# Redesigning an antibody Fv against a biotin-binding protein

The target was a biotin-binding protein from Alphaproteobacteria.

Target sequence: MTDIMIPNLGNEISEAEITEWLVGIGEEVEEGDVVLLISTTKTALEIEAPVSGKISQINFSEGDLVQIGDVVGQIE

Starting Fv, numbered sequentially along each chain: VH: QVQLVQSGAEVKKPGASVKVSCKAFGYTFTDGFIHWVRQAPGQGLEWVGWIYPHIGLTRYAQKFQGRVTMTRDTSISTAYMELSRLRSDDTAVYYCARGPRVKHRVPDSWGQGTMVTVSS VL: DIQMTQSPSSVSASVGDRVTIACQASQYISKHLNWYQQRPGKAPQLLIYAASKLGSGVPSRFSGSGSGTDFTLTINSLQPEDFATYYCQQYGFEGSTFGGGTKLEIK

Folding the sequences together gives this model.
């Protein structure tokens, strides 16, 4: 079971908005697949699956704000 | 089979704009990303940006921020790239390339390219 | 921006030779690197993704290796159709950049 986390977003950016989940609970992914699009004030950013497996949790909805280090979902 | 068909060659004067189209076949257009990549004559490849057609979300290379606009019309499975305030160093072949929804950084199909020539 | 430095800029080789092409990133990019082949007048075609994974339909004489900042494309036993230009591409958090290319020519 592995957490999907919000990474360091660059200088002076500590939060982002969830724009689009590209996957749903129960969907299989490979390590490196893009699973989530987020937006900062500057640009859209892409969150990768850290491991291969099945999406077991999604903790935030589209439109929600997240910060560096937040656990946004899980893979098992 | 995935296929991307681009609009024909364009000749423009400095200061004008150009809009290149990329029509997609053989897959659900909203289930992938469209990247734009250009290549000046005799030069290397340069990434311009991407659009995610499902929601219209875009990301542009910093060099093009403020001059490029990527759009799409999902009813005709077509992506567009518009480049404004053209200058001679914008002369290039412009390619579109399709990436699958979750592996969009791994393009699996390319358009034939559109030559854009900017000359006075 | 992440700069990608390819070397050499050109290489001459014979059919049957083994060629290596290097690509260096200005920052750590993990394995977020693709390799492309481009023949004159054609669109680029994917060879390798995720630094080492072979693209669909790509002959096994092509291989990629590396992680972090230093990457290598190897072509074993060159064939006539392999004489082309090769590009690396990083893809990551803040977008994508290509290396300057390596032209592979007949000796």
């Amino acid at each position: 079971m592995t957490d999907i986390m919000i990474p360091n977003l660059g200088n002076e950016i500590s939060e982002a908005e969830i724009t689009e989940w590209l996957v749903g609970i129960g969907e299989e992914v490979e390590e490196g697949d893009v699973v989530l699009l987020i937006s900062t004030t500057k640009t859209a950013l892409e969150i990768e699956a850290p491991v291969s497996g099945k999406i077991s949790q999604i903790n935030f909805s589209e439109g929600d704000l997240v910060q560096i280090g937040d656990v946004v979902g899980q893979i098992e | 089979q995935v296929q991307l068909v681009q609009s024909g060659a364009e000749v423009k004067k400095p200061g004008a704009s150009v809009k290149v189209s990329c029509k997609a076949f053989g897959y659900t257009f909203t289930d992938g990303f469209i990247h734009w990549v250009r290549q000046a004559p005799g030069q290397g490849l340069e990434w311009v940006g991407w659009i995610y057609p499902h929601i219209g979300l875009t990301r542009y290379a910093q060099k093009f921020q403020g001059r490029v606009t990527m759009t799409r019309d999902t009813s005709i499975s077509t992506a567009y790239m518009e480049l404004s305030r053209l200058r001679s160093d914008d002369t290039a072949v412009y390619y579109c390339a399709r990436g699958p929804r979750v592996k969009h950084r791994v393009p699996d199909s390319w358009g034939q390219g559109t030559m854009v020539t900017v000359s006075s | 921006d992440i700069q990608m430095t390819q070397s050499p800029s050109s290489v001459s080789a014979s059919v049957g030779d083994r060629v290596t092409i290097a690509c260096q990133a200005s920052q750590y990019i993990s394995k977020h690197l693709n390799w492309y082949q481009q023949r004159p007048g054609k669109a680029p075609q994917l060879l390798i993704y995720a630094a080492s994974k072979l693209g669909s339909g790509v002959p096994s004489r092509f291989s990629g290796s590396g992680s972090g900042t230093d990457f290598t494309l190897t072509i074993n036993s060159l064939q006539p159709e392999d004489f082309a230009t090769y590009y690396c591409q990083q893809y990551g958090f803040e977008g994508s950049t290509f290396g300057g290319g390596t032209k592979l020519e007949i000796k």

Every structure and outcome described here came from a model's prediction, not from an experiment.

## VH W50H, Y52M and K103N

Predicted binding was far weaker with these three replacements. Originally, VH Trp50 hydrogen-bonded to target Glu46, VH Tyr52 lay against target Glu20, Leu22 and Leu37, and VH Lys103 formed salt bridges with target Glu30 and Asp33. The candidate had no reliable pose, but shedding aromatic surface and a positive charge plausibly hurt.

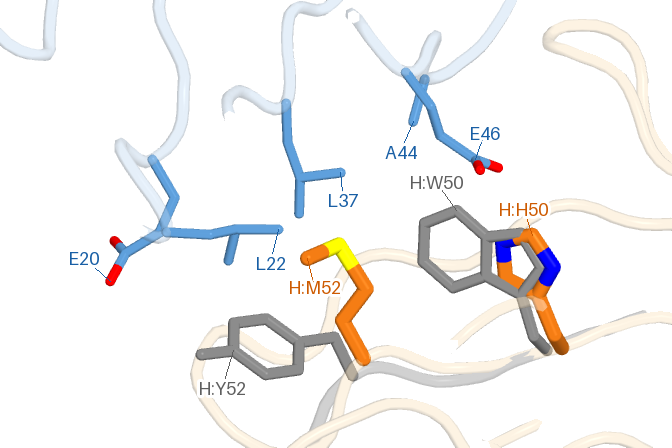
VH Y52M and W50H overlaid on the baseline pose near target Glu20, Leu22 and Glu46, with old side chains gray, new ones orange and target residues blue. In every panel, a dashed line is a polar contact in that particular model; some don't hold up in repeat predictions, and the text doesn't count them.

## VH W50F, L57D and R59G

This candidate came out far behind the baseline in the prediction. It removed the side chains that hydrogen-bonded to target Glu46, Thr43 and the Ala44 backbone. It also put a carboxylate where VH Leu57 had touched target Leu37 and Ala44, probably a poor match for that nonpolar patch.

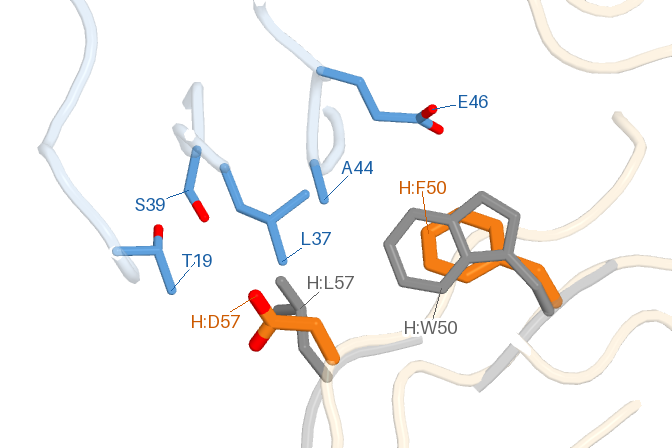
VH L57D and W50F overlaid on the baseline pose beside target Leu37, Ala44 and Glu46.

## VH P100T, H104P and P107G

These CDR-H3 replacements were predicted to impair binding severely. VH His104 had rested on target Val34 and hydrogen-bonded to Glu46, a bond proline cannot donate. Neither original proline made steady contact, but moving prolines around may have reshaped the loop.

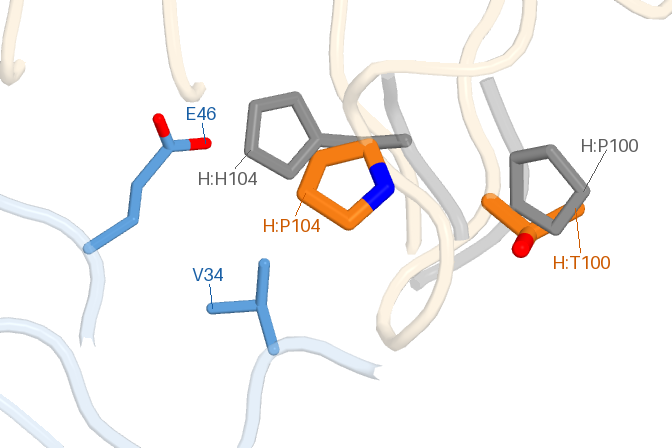
VH H104P and P100T with target Val34 and Glu46.

## VH R101N and K103L, VL F93W

Predicted binding was sharply reduced. VH Arg101 had paired with target Glu27 and hydrogen-bonded to the Leu22 backbone, so replacing it alongside VH Lys103 stripped two positive charges from an acidic region. Tryptophan may also have crowded the spot where VL Phe93 met target Pro7 and Leu45.

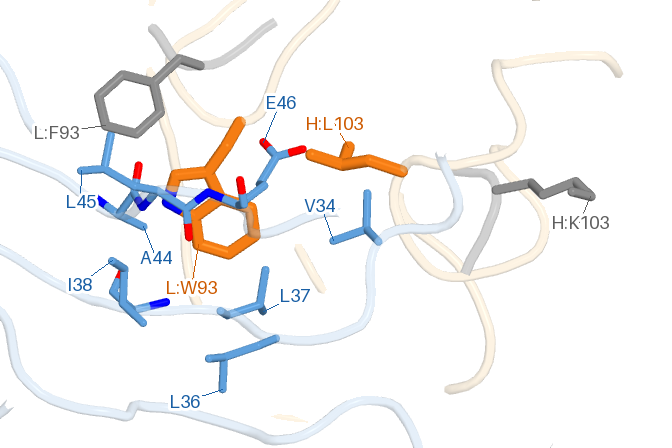
VL F93W and VH K103L overlaid on the baseline pose, with target Val34, Leu37 and Leu45.

## VH R101Y, V102M and R105N

This trio gave weaker predicted binding. VH Arg105 had bridged target Glu46 and Glu48, while VH Val102 shared a backbone hydrogen bond with target Val34. No dependable pose emerged, though losing both arginines' salt bridges was a likely cost.

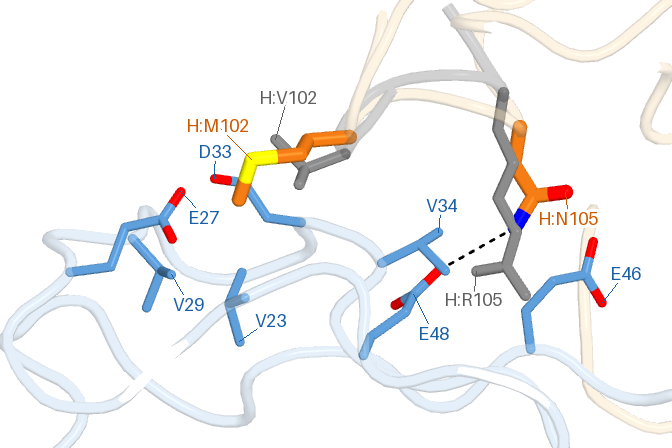
VH V102M and R105N among target Asp33, Val34, Glu46 and Glu48.

## VH R101V and V102Y, VL F93M

The prediction put this candidate behind the baseline. Valine at VH 101 could not form arginine's salt bridge with target Glu27. The bulky tyrosine next door, or the loss of the VL Phe93 ring from target Pro7 and Leu45, may also have contributed.

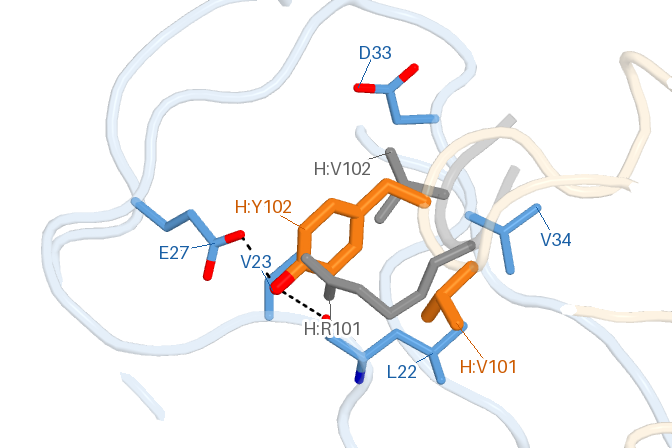
VH V102Y and R101V near target Leu22, Glu27 and Asp33.

## VH V102K and K103R

Together, these replacements made predicted binding much weaker. Both original residues had touched target Asp33, in an acidic area that should welcome positive charge. The old contacts did not explain the result, and the new ones could not be modelled reliably.

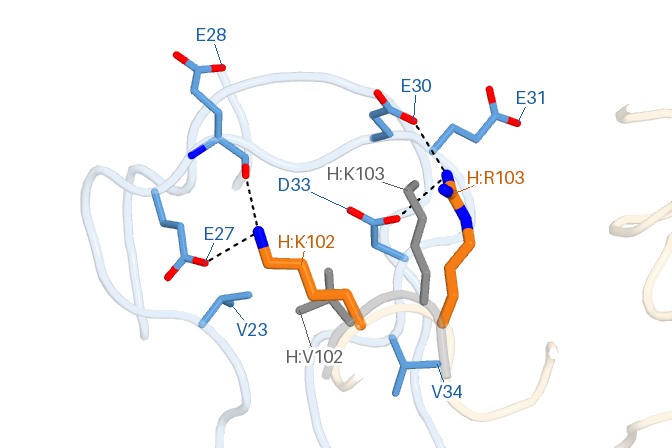
VH V102K and K103R with target Glu27, Glu30 and Asp33.

## VH F33Y, VL F93M

This pair was predicted to impair binding greatly. Both phenylalanines had covered hydrophobic target residues: Leu22 and Leu37 for VH Phe33, Pro7 and Leu45 for VL Phe93. Burying a hydroxyl, or trading a ring for a flexible chain, could have spoiled that fit.

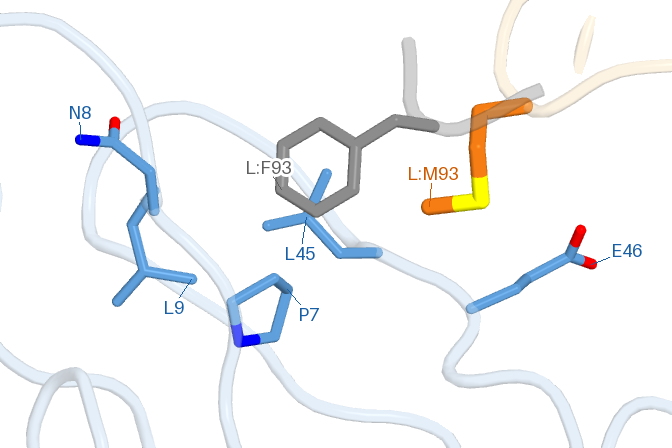
VL F93M beside target Pro7 and Leu45.

## VH L57V and R59Q

Predicted binding was essentially unchanged. The shorter VH Val57 left target Leu37 and only grazed Thr19 and Ala44. VH Gln59 kept the hydrogen bond to the target's Ala44 backbone but dropped the one to Thr43, and VL Phe93 slipped off target Pro7. Those contacts appeared dispensable, but with no gain, the baseline stayed.

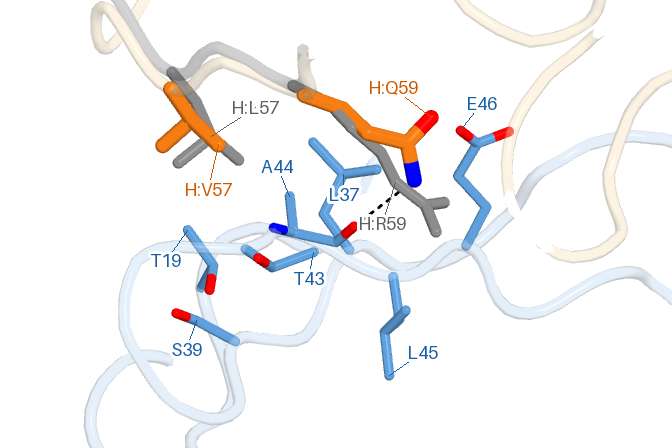
VH R59Q and L57V near target Thr19, Thr43 and Ala44.

## VH L57F, T58N and R105F

This candidate came out about level in the prediction and was not kept. The pose shifted: VH Phe57 met target Ser39, VH Asn58 had no steady partner, and VH Phe105 lay along target Ala44, Leu45 and Glu46 without arginine's salt bridges.

VH Trp50 moved from target Glu46 to Ala44, while VH Tyr52 gained a hydrogen bond to target Glu20. The new contacts seemingly offset the lost ones.

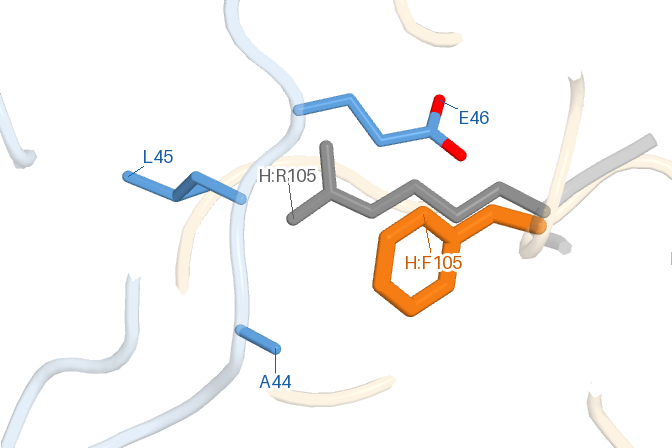
VH R105F by target Ala44, Leu45 and Glu46, with the old binder overlaid on the new pose.

## VH W50V and R101F

Binding was predicted to be far weaker with this pair. Valine lacked the reach and hydrogen-bond donor that VH Trp50 had offered target Glu46. Phenylalanine at VH 101 might still have covered target Leu22, but could neither bond to its backbone nor pair with Glu27.

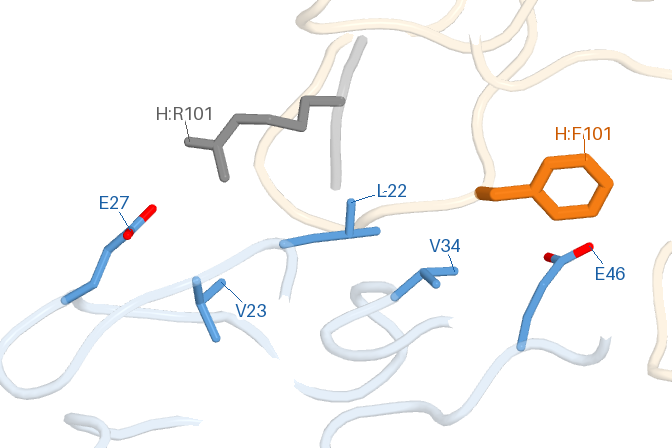
VH R101F overlaid on the baseline pose near target Leu22 and Glu27.

## VH W50D and V102I

These replacements left the candidate far behind in the prediction. Aspartate put a negative charge where VH Trp50 had met target Glu46, making repulsion a reasonable suspect. Isoleucine was a milder change beside target Asp33, but its effect was not isolated.

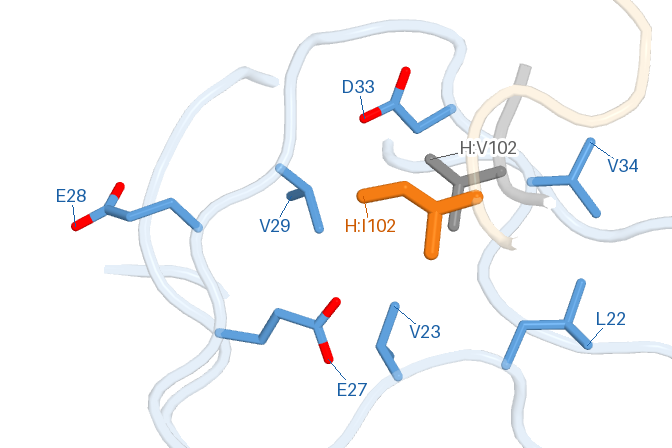
VH V102I with target Val23, Asp33 and Val34.

## VH V102K, H104L and D108A

Predicted binding held roughly steady, so the baseline remained. VH Lys102 kept the backbone hydrogen bond to target Val34 and added a salt bridge to Glu27. VH Leu104 still touched target Val34 but lacked histidine's bond to Glu46, and VH 108 made no steady contact in either form.

Elsewhere, VH Tyr52 gained a hydrogen bond to target Glu20, but both it and VH Phe33 came away from target Leu22. Gains and losses may have cancelled.

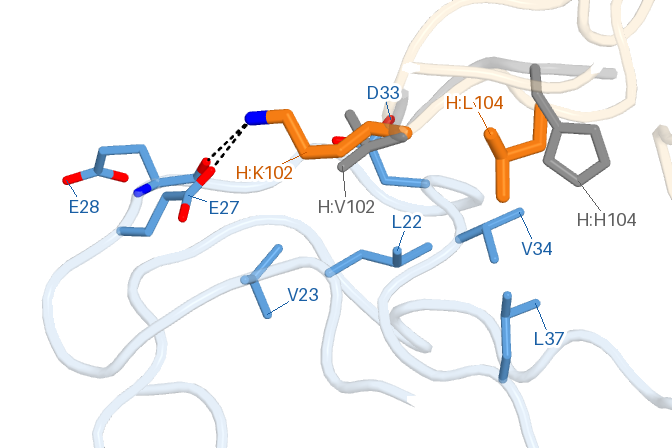
VH V102K and H104L near target Glu27, Asp33 and Val34.

## VH W50R and K103N

Predicted binding was greatly reduced. Arginine could in principle have paired with target Glu46, but it lacked the broad ring of VH Trp50. Neutral asparagine, meanwhile, could not maintain the salt bridges from VH Lys103 to target Glu30 and Asp33. Either loss could have been responsible.

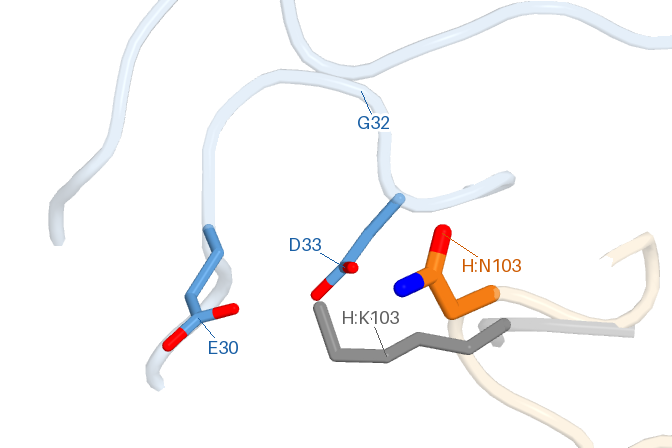
VH K103N overlaid on the baseline pose beside target Glu30 and Asp33.

## VH L57H, VL H32N

The prediction showed much weaker binding for this pair. Histidine brought polarity to the patch formed by target Leu37 and Ala44. Asparagine may have been too short to reach target Glu48, to which VL His32 had hydrogen-bonded. Without a trustworthy pose, both explanations stayed tentative.

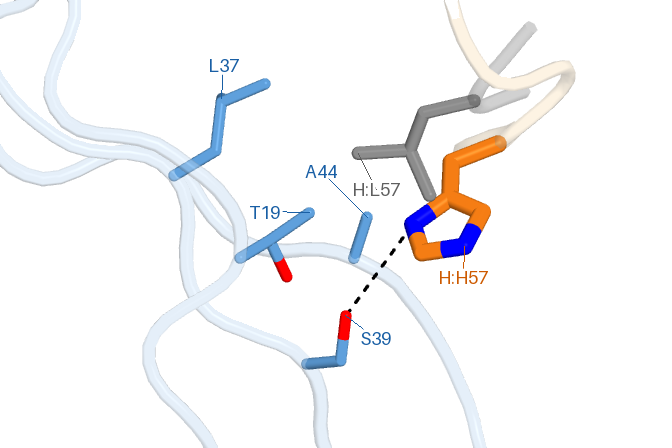
VH L57H with target Thr19, Leu37 and Ala44.

## VH H54K, VL H32K

These two replacements were predicted to improve binding. VH His54 had only brushed target Glu20, whereas lysine lay against it and formed a salt bridge. VL Lys32 turned histidine's hydrogen bond with target Glu48 into another salt bridge.

Longer, reliably charged side chains probably suited these glutamates, although neither was tested alone. The gain came even as VH Trp50 lost its hydrogen bond to target Glu46 and VL Phe93 left target Pro7. Both lysines entered the new baseline.

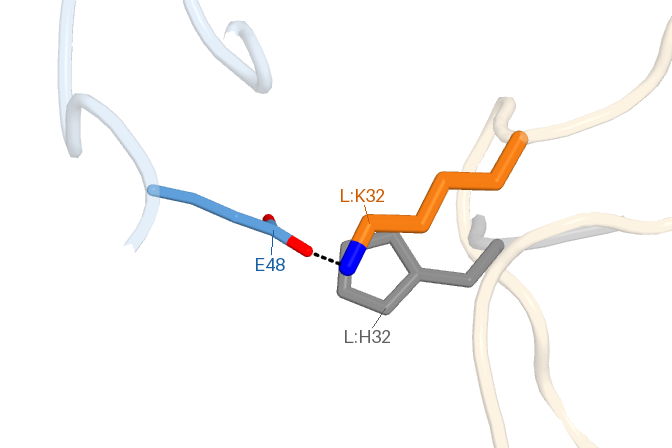
VL H32K beside target Glu48.

## VH G99S, V102K and H104L

Predicted binding was far stronger than for the updated baseline, and all three replacements were kept. At VH 102, valine's contacts with target Val23 and Asp33 gave way to a lysine salt bridge with Glu27, taken over from VH Arg101. VH Leu104 lay against target Val34 and Glu46 without histidine's hydrogen bond, while VH Trp50 regained its own bond to target Glu46 and reached Leu37.

VH Ser99, like the glycine before it, had no steady target contact. VH V102K and H104L had brought no gain alongside D108A, so context evidently mattered. The serine, the retained VH Asp108 or the baseline's added lysines could each have made the difference.

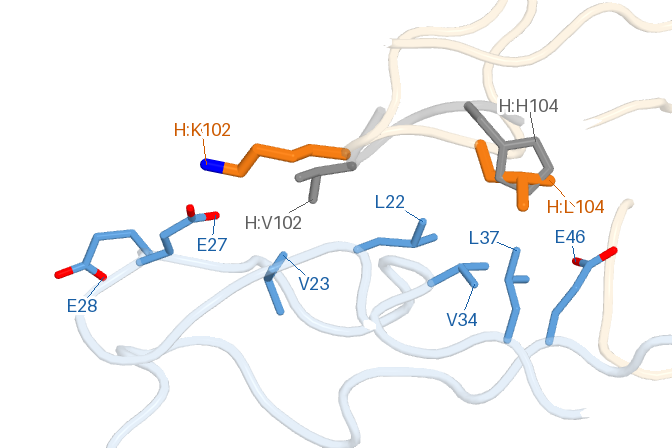
VH V102K and H104L among target Glu27, Val34 and Glu46.

## The design with VH H54K, G99S, V102K, H104L and VL H32K

This last candidate was the best overall, far ahead of the starting Fv in the prediction.

Final sequence: VH: QVQLVQSGAEVKKPGASVKVSCKAFGYTFTDGFIHWVRQAPGQGLEWVGWIYPKIGLTRYAQKFQGRVTMTRDTSISTAYMELSRLRSDDTAVYYCARSPRKKLRVPDSWGQGTMVTVSS VL: DIQMTQSPSSVSASVGDRVTIACQASQYISKKLNWYQQRPGKAPQLLIYAASKLGSGVPSRFSGSGSGTDFTLTINSLQPEDFATYYCQQYGFEGSTFGGGTKLEIK

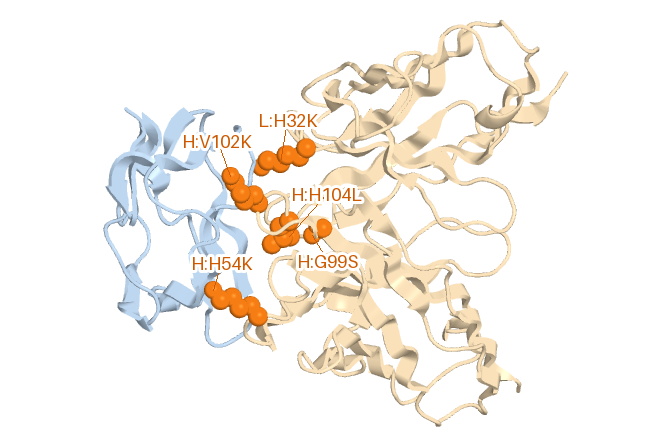
The whole final complex, with the target pale blue, the binder pale orange and side chains that differ from the start as orange spheres.

## What this target wants from a binder

The predictions favored positive side chains placed to reach the target's acidic residues. In the final model, VH Lys54 paired with target Glu20, VH Lys102 with Glu27, and VL Lys32 with Glu48. Among the inherited residues, VH Lys103 bridged target Glu30 and Asp33, and VH Arg105 bridged Glu46 and Glu48. VH Arg59 and VL Lys53 also paired with target Glu46 and Glu30, respectively.

They also favored aromatic and aliphatic cover for the hydrophobic patches. VH Phe33, Trp50, Tyr52 and Leu57 gathered around target Leu22 and Leu37, VH Leu104 sat on target Val34, and VL Phe93 covered target Pro7 and Leu45.

Every candidate that replaced VH Trp50, Arg101 or Lys103, or VL Phe93, had weaker predicted binding, as did those with aspartate or histidine at VH 57 or rearranged CDR-H3 prolines. These changes always came in groups, so individual blame remained uncertain. Extra charge alone was not enough either, as VH V102K with K103R showed. The predictions favored keeping the aromatic core and VH Lys103 while adding lysines within reach of specific target glutamates.